The target was a thioesterase superfamily protein from Desulfatibacillum, possibly a single domain of it.

Target sequence: MKKLNPAYVDYFSEYVNACPFFQLMSIHLDGVRYGKSYLDLEIHPKHMQPFGIIHGGVCASLVEAGVFWAVHSQIPDDVGLTTVELKLNYMAAVSTGSLRVNGDCLKVGKTLCLGQAHVTDAKGRDVAHGTATLMLLPNKVVDMPDLPQKFID

Starting minibinder: GFSAAFFNSPGFYFFLKNFLAAMSLEEAKEQVEWLEKVLEDDEDDDDDDEDDEAEREFTKRLLSFLYQYFGIPSN

Predicted complex (target, then binder):
Amino acid sequence: MKKLNPAYVDYFSEYVNACPFFQLMSIHLDGVRYGKSYLDLEIHPKHMQPFGIIHGGVCASLVEAGVFWAVHSQIPDDVGLTTVELKLNYMAAVSTGSLRVNGDCLKVGKTLCLGQAHVTDAKGRDVAHGTATLMLLPNKVVDMPDLPQKFID
Amino acid sequence: GFSAAFFNSPGFYFFLKNFLAAMSLEEAKEQVEWLEKVLEDDEDDDDDDEDDEAEREFTKRLLSFLYQYFGIPSN
């Protein structure tokens, strides 16, 4: 059974959390385990749609990130990913507080992967749920200095 | 599982068009070689279900578009 290297997860999470899009959206990758991802977002006025609730695009970004990193945790270290399809259900309006994301890898195929993610508010109420289909990309990885190996025995 | 309906949808064709337009010839050749290997390995597997068939159809369609768009000879 493959096991994620905690040092890899720490190093890679720091890299991901520093990316411009996560900073723009105030998305934080809180953790990654084999087939699972955990993110959070603190709600700010910048996230609001014109009528004062969280913009659906914020939920879409959270679901995609949740799926992406959950699936990423189960693929080989020399293979990349790109999102092909994202499908969402918006389940509750929210305007304050924080959001929690739980991502799950559902399938790693030969060319395609499937995942899901749940977005919940601070009380555990379902805010959004979605699935995404991702495509595997050979040798499309970023070479980072001193990156620990992804999997350990 | 994977949705066969999506692979016949306008959204899928839009994805492919943009994906191919952003790809270099060198990247396309690498993708082709990898997809060809996937299909060769899959031919030896008798363990097909609806998800496996949908994935194989996606793979075949992507490969066909890569051959055509980049002028790569098909096998």

All structures and binding outcomes here were predictions, with no experimental measurement behind them.

## Step 1: positions 15 and 30

The first replacements in the binder were F to Y at position 15 and E to D at position 30. F15 had rested against target V84 and M135, and E30 had hydrogen-bonded to target N139.

Should the binder carry both, its affinity was predicted to fall, so the starting sequence remained the working design. The variant could not be placed reliably on the target. A hydroxyl near greasy side chains or a shortened reach toward N139 might have been responsible.

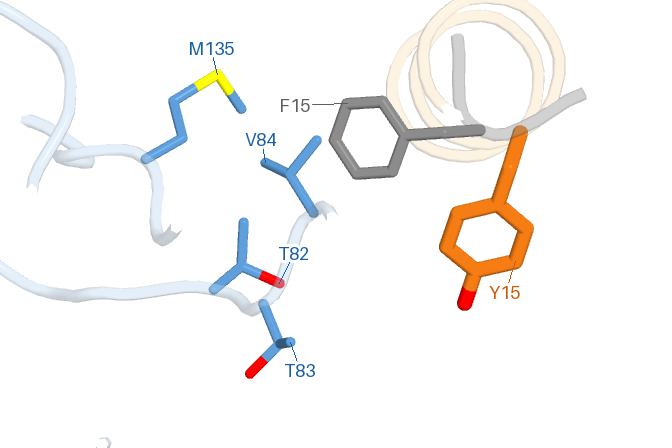
F to Y at position 15, overlaid on the earlier pose by target T82, T83, V84 and M135, with the old side chain gray, the new orange and the target blue. Only one of the repeated predictions is pictured each time, with dashes for its possible hydrogen bonds; the description keeps to bonds found in a majority of the models.

## Step 2: positions 45 and 51

Next came D to K at position 45 and D to E at position 51. The aspartates had formed salt bridges with target K110 and K107, respectively.

With the working design as the baseline, predicted affinity stayed about level, and neither replacement was kept. E51 preserved its bridge, while K45 made no lasting contact. The bridge from loop position 45 seemed dispensable, as exposed ion pairs often are.

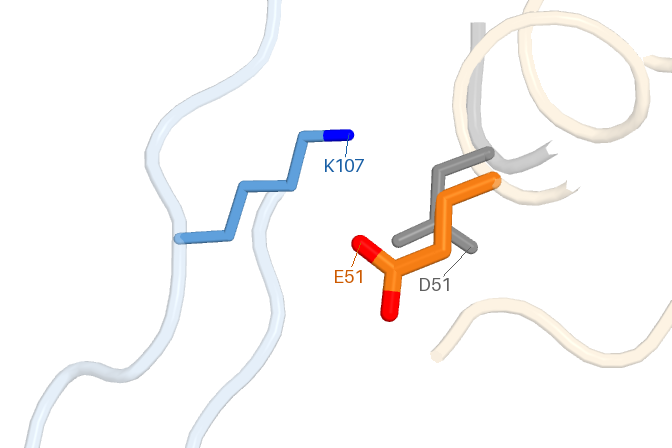
D to E at position 51, beside target K107.

## Step 3: positions 3 and 34

The replacements were S to D at position 3, previously without a stable contact, and W to F at position 34, where the indole had lain against target T111, L136 and P138.

In this binder, the pair boosted predicted binding and entered the working design. D3 formed a salt bridge with target K87, despite the nearby negative charge of target E85. F34 retained L136 and P138. Binder Q31 gained a hydrogen bond to the target L136 backbone, while binder E30 lost its bond to N139. The new ion pair, a better fit for the smaller ring, or both could have helped.

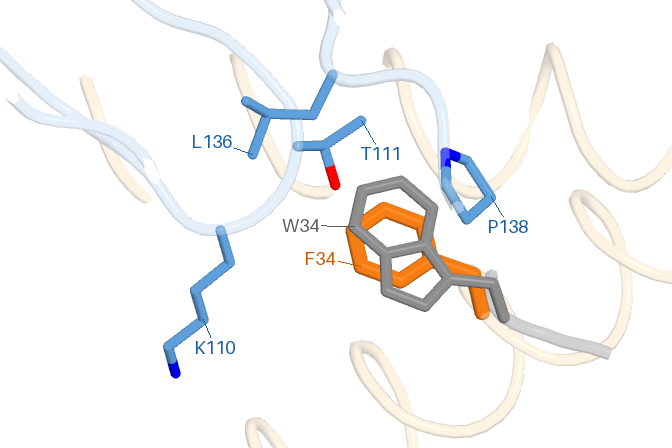
W to F at position 34, among target K110, T111, L136 and P138.

## Step 4: positions 15 and 55

This step combined F to M at position 15, over target V84 and M135, with E to L at position 55. E55 had hydrogen-bonded to the backbone of target K110, T111 and L112.

Modelling suggested much poorer binding, and the pair was dropped. No dependable arrangement of the complex emerged. Leucine's side chain cannot accept hydrogen bonds, a plausible cause, though losing the ring at 15 may also have mattered.

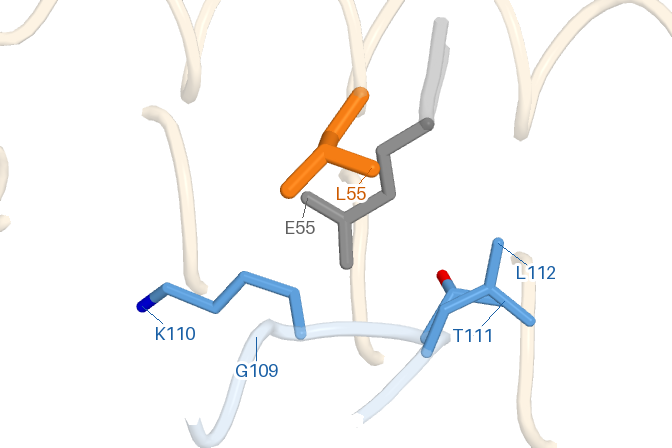
E to L at position 55, by target G109, K110, T111 and L112.

## Step 5: positions 6 and 15

The binder received F to Y at position 6, which had touched target E85, and F to W at position 15, which had touched target V84 and M135.

With both acquired, the complex was expected to be more stable, and they joined the working design. Y6 stayed against E85. W15 kept both hydrophobic partners and added a hydrogen bond to the target T83 backbone. An indole offers a broad face and an NH donor, which may have suited this strand, although its effect was not separated from that of Y6.

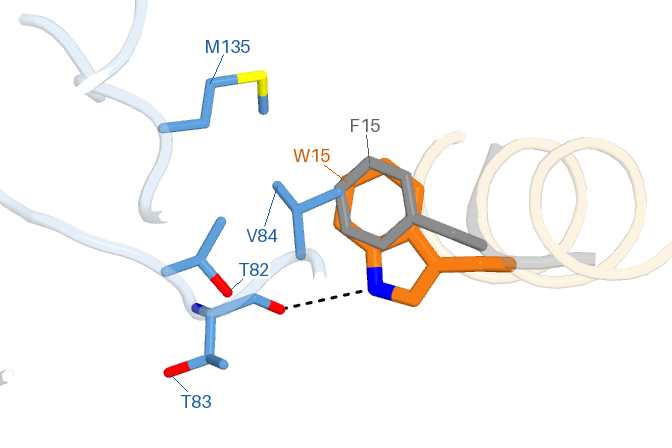
F to W at position 15, near target T82, T83, V84 and M135.

## Step 6: positions 3 and 58

Here the replacements were D to E at position 3 and F to Y at position 58. D3 had paired with target K87, and F58 had nestled against target T111, L112 and M135.

With these in the binder, affinity was predicted to fall sharply, and both were discarded. The variant's position on the target was uncertain. Burying a hydroxyl in a largely nonpolar patch could have been costly, but the longer acid was also a suspect.

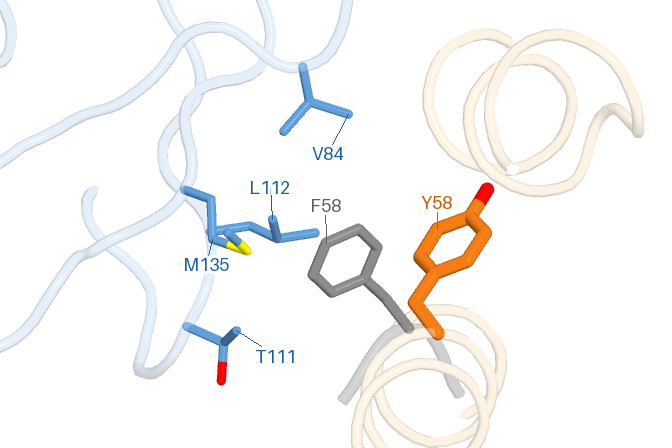
F to Y at position 58, overlaid on the earlier pose by target V84, T111, L112 and M135.

## Step 7: positions 1 and 55

G to D at position 1 accompanied E to Q at position 55. G1 had only grazed target L114, whereas E55 had gripped the backbone of target residues 110 to 112.

Against the working design, the pair lowered predicted affinity and was set aside. D1 remained marginal. Q55 kept the backbone bonds but lost some packing against T111, and binder D45 and D51 gained salt bridges to target lysines. A neutral amide probably accepted backbone hydrogen bonds less strongly than a carboxylate, though D1 could have contributed.

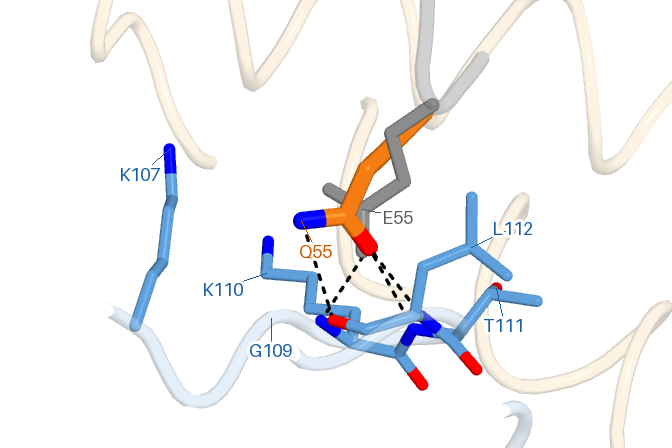
E to Q at position 55, with target K107, G109, K110, T111 and L112.

## Step 8: positions 34, 49 and 58

The replacements were F to Y at position 34, D to S at position 49 and F to Y at position 58. F34 had covered target L136 and P138, D49 had brushed target K107, and F58 had met target T111, L112 and M135.

Together they greatly reduced modelled binding and were not retained. Y34 bonded to the target K110 backbone but left L136, Y58 lost T111, and S49 stayed peripheral. Binder L62 also lost target M135. The hydroxyls may have disturbed close nonpolar packing more than a new hydrogen bond could repay.

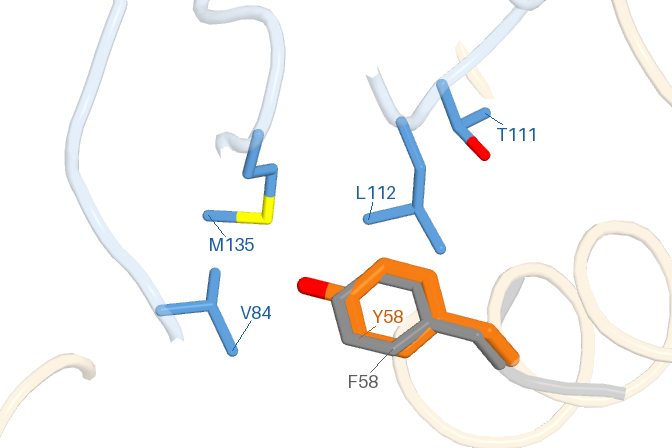
F to Y at position 58, amid target V84, T111, L112 and M135.

## Step 9: positions 24 and 30

Next were S to T at position 24, which had no regular partner, and E to A at position 30, by now only skimming target P138 and N139.

The calculation suggested essentially unchanged binding, so the working design stood. T24 found no partner either, and A30 just reached P138. The glutamate at 30 apparently contributed little in this design.

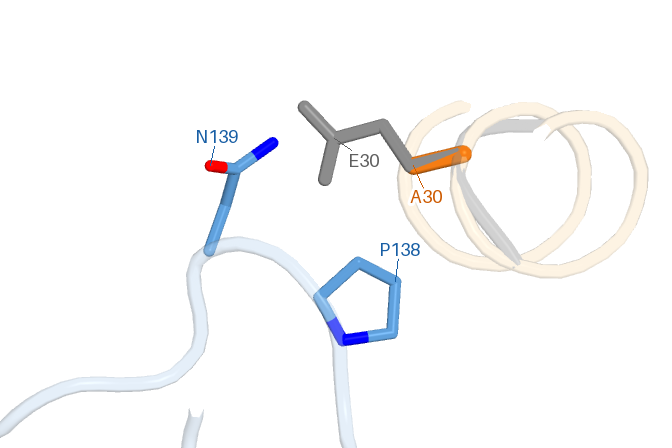
E to A at position 30, near target P138 and N139.

## Step 10: positions 12, 19 and 31

This step made F to Y at position 12, F to Y at position 19 and Q to I at position 31. F12 had contacted target V84, F19 had contacted target M135 and L137, and Q31 had bonded to the target L136 backbone.

With all three, the complex was expected to be far less stable, and none was kept. No trustworthy binding geometry was found. Two hydroxyls had been added at greasy contacts and a hydrogen-bonding amide removed, any of which might have hurt.

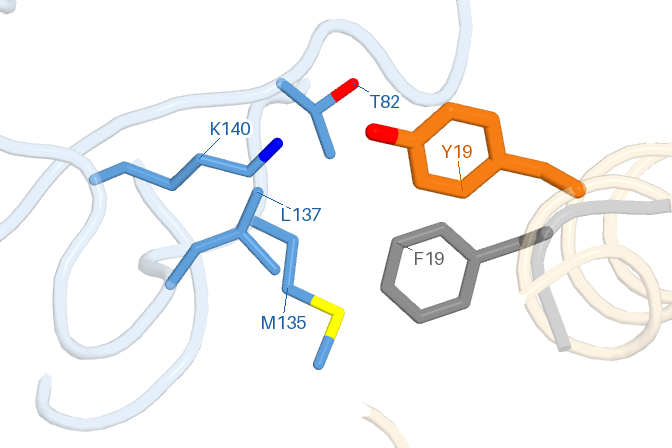
F to Y at position 19, by target T82, M135, L137 and K140.

## Step 11: positions 7 and 31

F to L at position 7 came with Q to M at position 31. F7 had leaned on target L112, and Q31 had touched target P138 besides bonding to L136.

Should the binder carry these, its affinity was predicted to decline, so they were left behind. L7 scarcely reached L112. M31 lay against target L137 and P138 without the hydrogen bond, and binder L62 lost target M135. The new nonpolar contact probably failed to offset those losses.

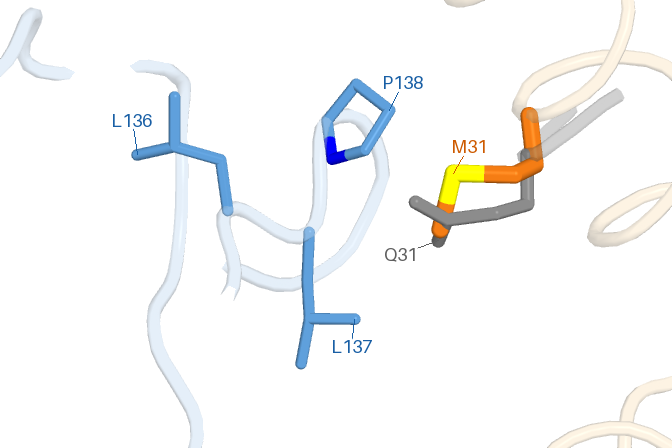
Q to M at position 31, beside target L136, L137 and P138.

## Step 12: positions 30 and 34

The replacements were E to L at position 30, at the fringe of target P138 and N139, and F to L at position 34, over target L136 and P138.

Relative to the working design, predicted affinity was lower, and neither was adopted. Both leucines touched P138, but position 34 no longer reached L136. Since position 30 had tolerated alanine, the missing ring seemed the likelier cause.

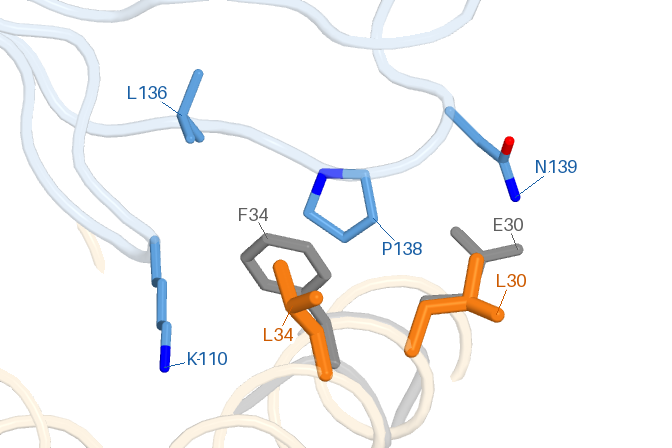
F to L at position 34 and E to L at position 30, with target K110, L136, P138 and N139.

## Step 13: positions 12 and 58

F to Y at position 12, next to target V84, was paired with F to L at position 58, next to target T111, L112 and M135.

In this binder, the pair severely reduced predicted binding and was dropped. The complex could not be modelled with confidence, as with the earlier Y12 variant. That hydroxyl may have been unwelcome, or leucine may have underfilled the space at 58.

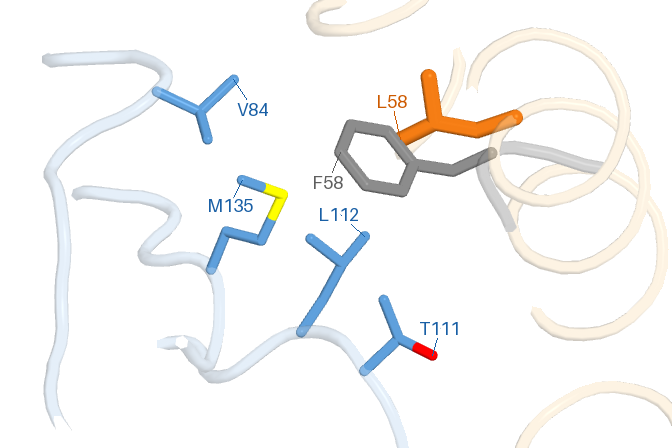
F to L at position 58, overlaid on the earlier pose by target V84, T111, L112 and M135.

## Step 14: positions 2 and 49

The binder took F to Y at position 2 and D to S at position 49. F2 had sat among target K107, L112, C113, L114 and T133, while D49 had hardly met K107.

Modelling suggested about the same binding, and the working design stayed unchanged. Y2 gained a hydrogen bond to the L112 backbone but lost C113, perhaps an even trade. S49 remained marginal, hinting that the tyrosines had caused the drop in step 8.

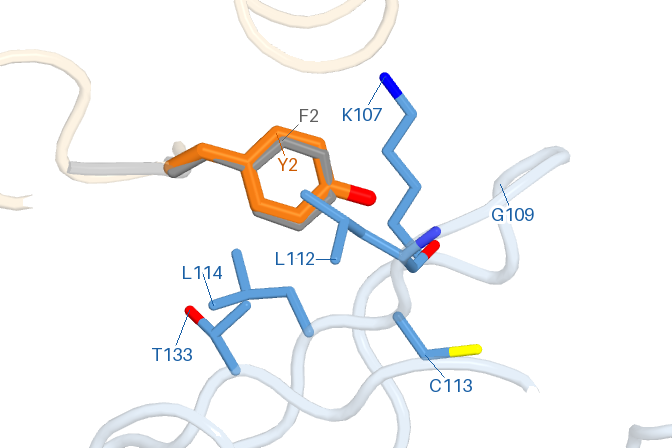
F to Y at position 2, among target K107, G109, L112, C113, L114 and T133.

## Step 15: positions 3 and 34

This step joined D to E at position 3, the partner of target K87, with F to V at position 34, the ring over target L136 and P138.

Assuming both replacements, the complex was predicted to be much less stable, and they were discarded. E3 kept the salt bridge but pressed against target E85. V34 touched only P138, and binder Q31 lost its backbone bond. Valine was probably too short, although both E3 variants had fared badly, leaving the blame uncertain.

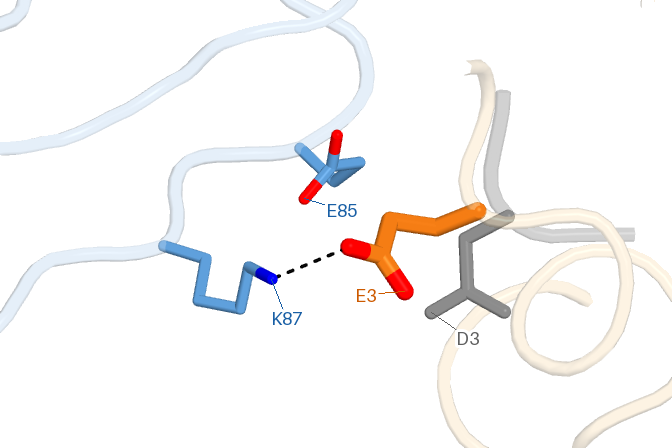
D to E at position 3, by target E85 and K87.

## Step 16: positions 2, 38 and 42

F to Y at position 2, in the pocket around target L112, returned with V to A at position 38 and D to L at position 42. V38 had touched target K110, and D42 had formed a salt bridge with it.

With this trio, affinity was predicted to rise, and it entered the working design. Y2 bonded to the L112 backbone while keeping C113. Binder A38, L42 and now D41 all lay against K110. Because Y2 had shown no gain in step 14, closer packing around the lysine's hydrocarbon stem was a plausible contributor.

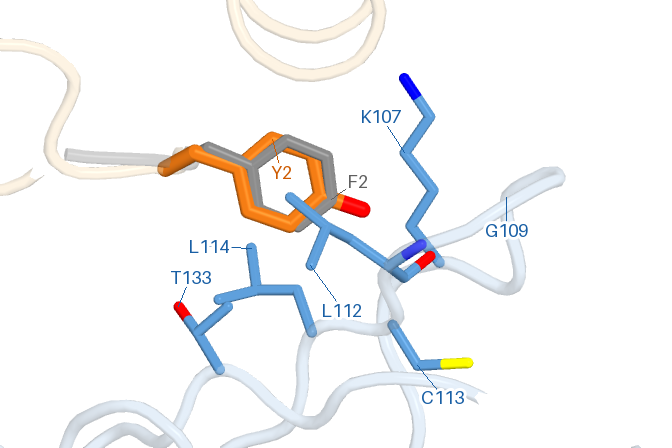
F to Y at position 2, with target K107, G109, L112, C113, L114 and T133.

## Step 17: positions 38 and 41

The replacements were A to I at position 38 and D to N at position 41, both of which had flanked target K110.

Against the working design, they lowered predicted affinity and were not kept. I38 still touched K110, but N41 hardly did, and binder L35 lost target T111. The bulkier residue may have held the helix away, or removing a negative charge may have weakened attraction to the lysine.

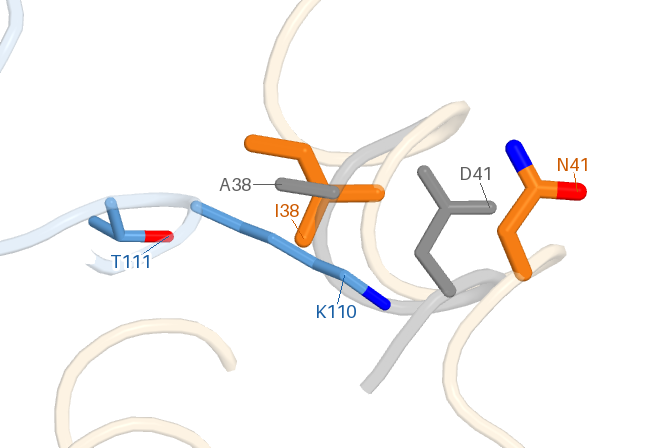
A to I at position 38 and D to N at position 41, near target K110 and T111.

## Step 18: positions 35 and 61

L to A at position 35 was combined with R to K at position 61. L35 had rested on target T111, and R61 had lacked a consistent target partner.

In this binder, the pair improved predicted binding and was carried forward. A35 only grazed T111, K61 remained unengaged, and binder W15 lost its bond to target T83. These contacts did not explain the gain.

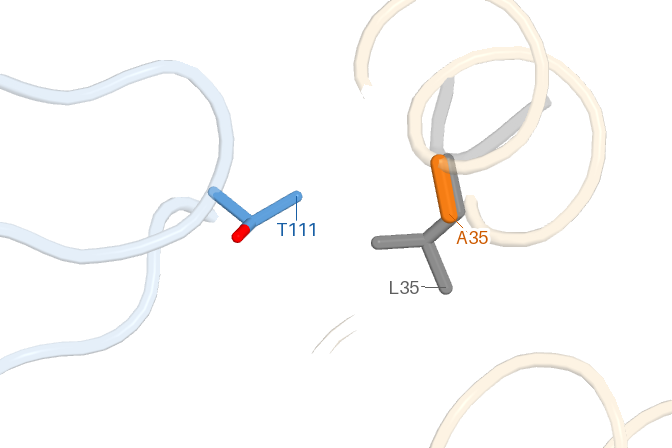
L to A at position 35, beside target T111.

## What the predictions favored

The best design overall combined steps 3, 5, 16 and 18, and was predicted to bind far better than the start, with a confidently modelled interface.

Final sequence: GYDAAYFNSPGFYFWLKNFLAAMSLEEAKEQVEFAEKALEDLEDDDDDDEDDEAEREFTKKLLSFLYQYFGIPSN

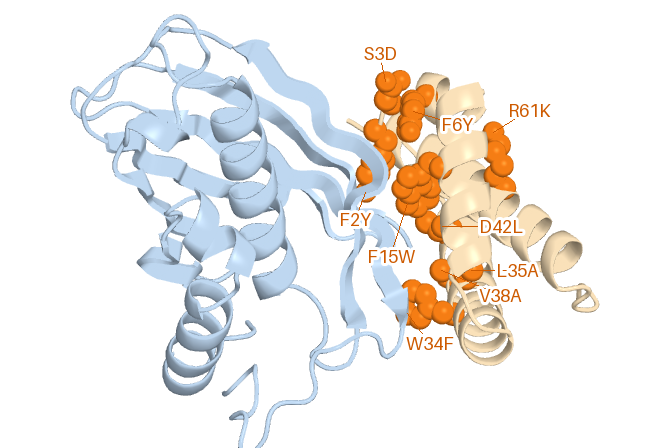
The final complex, with the target pale blue, the binder pale orange and side chains differing from the start as orange spheres.

The predictions favored aromatic cover for the target's hydrophobic strands: binder Y2 and F7 at L112, F12 and W15 at V84, F19 at M135 and L137, F34 at L136 and P138, and F58 at L112 and M135. They also favored polar side chains that engaged the target backbone, namely binder E55 at residues 110 to 112 and Q31 at L136. Binder D3 supplied a short acid for target K87, with Y6 beside target E85. Around target K110 and T111, the preferred combination was small alanines at binder positions 35 and 38, with D41 and L42.

The models disfavored variants with tyrosine at binder positions 12, 19, 34 or 58, aliphatic residues in place of the rings at 7, 15, 34 or 58, or substitutes for E55 and Q31. Binder positions 24, 45 and 49 appeared tolerant. Since every step changed several residues, these preferences remained inferences from combinations.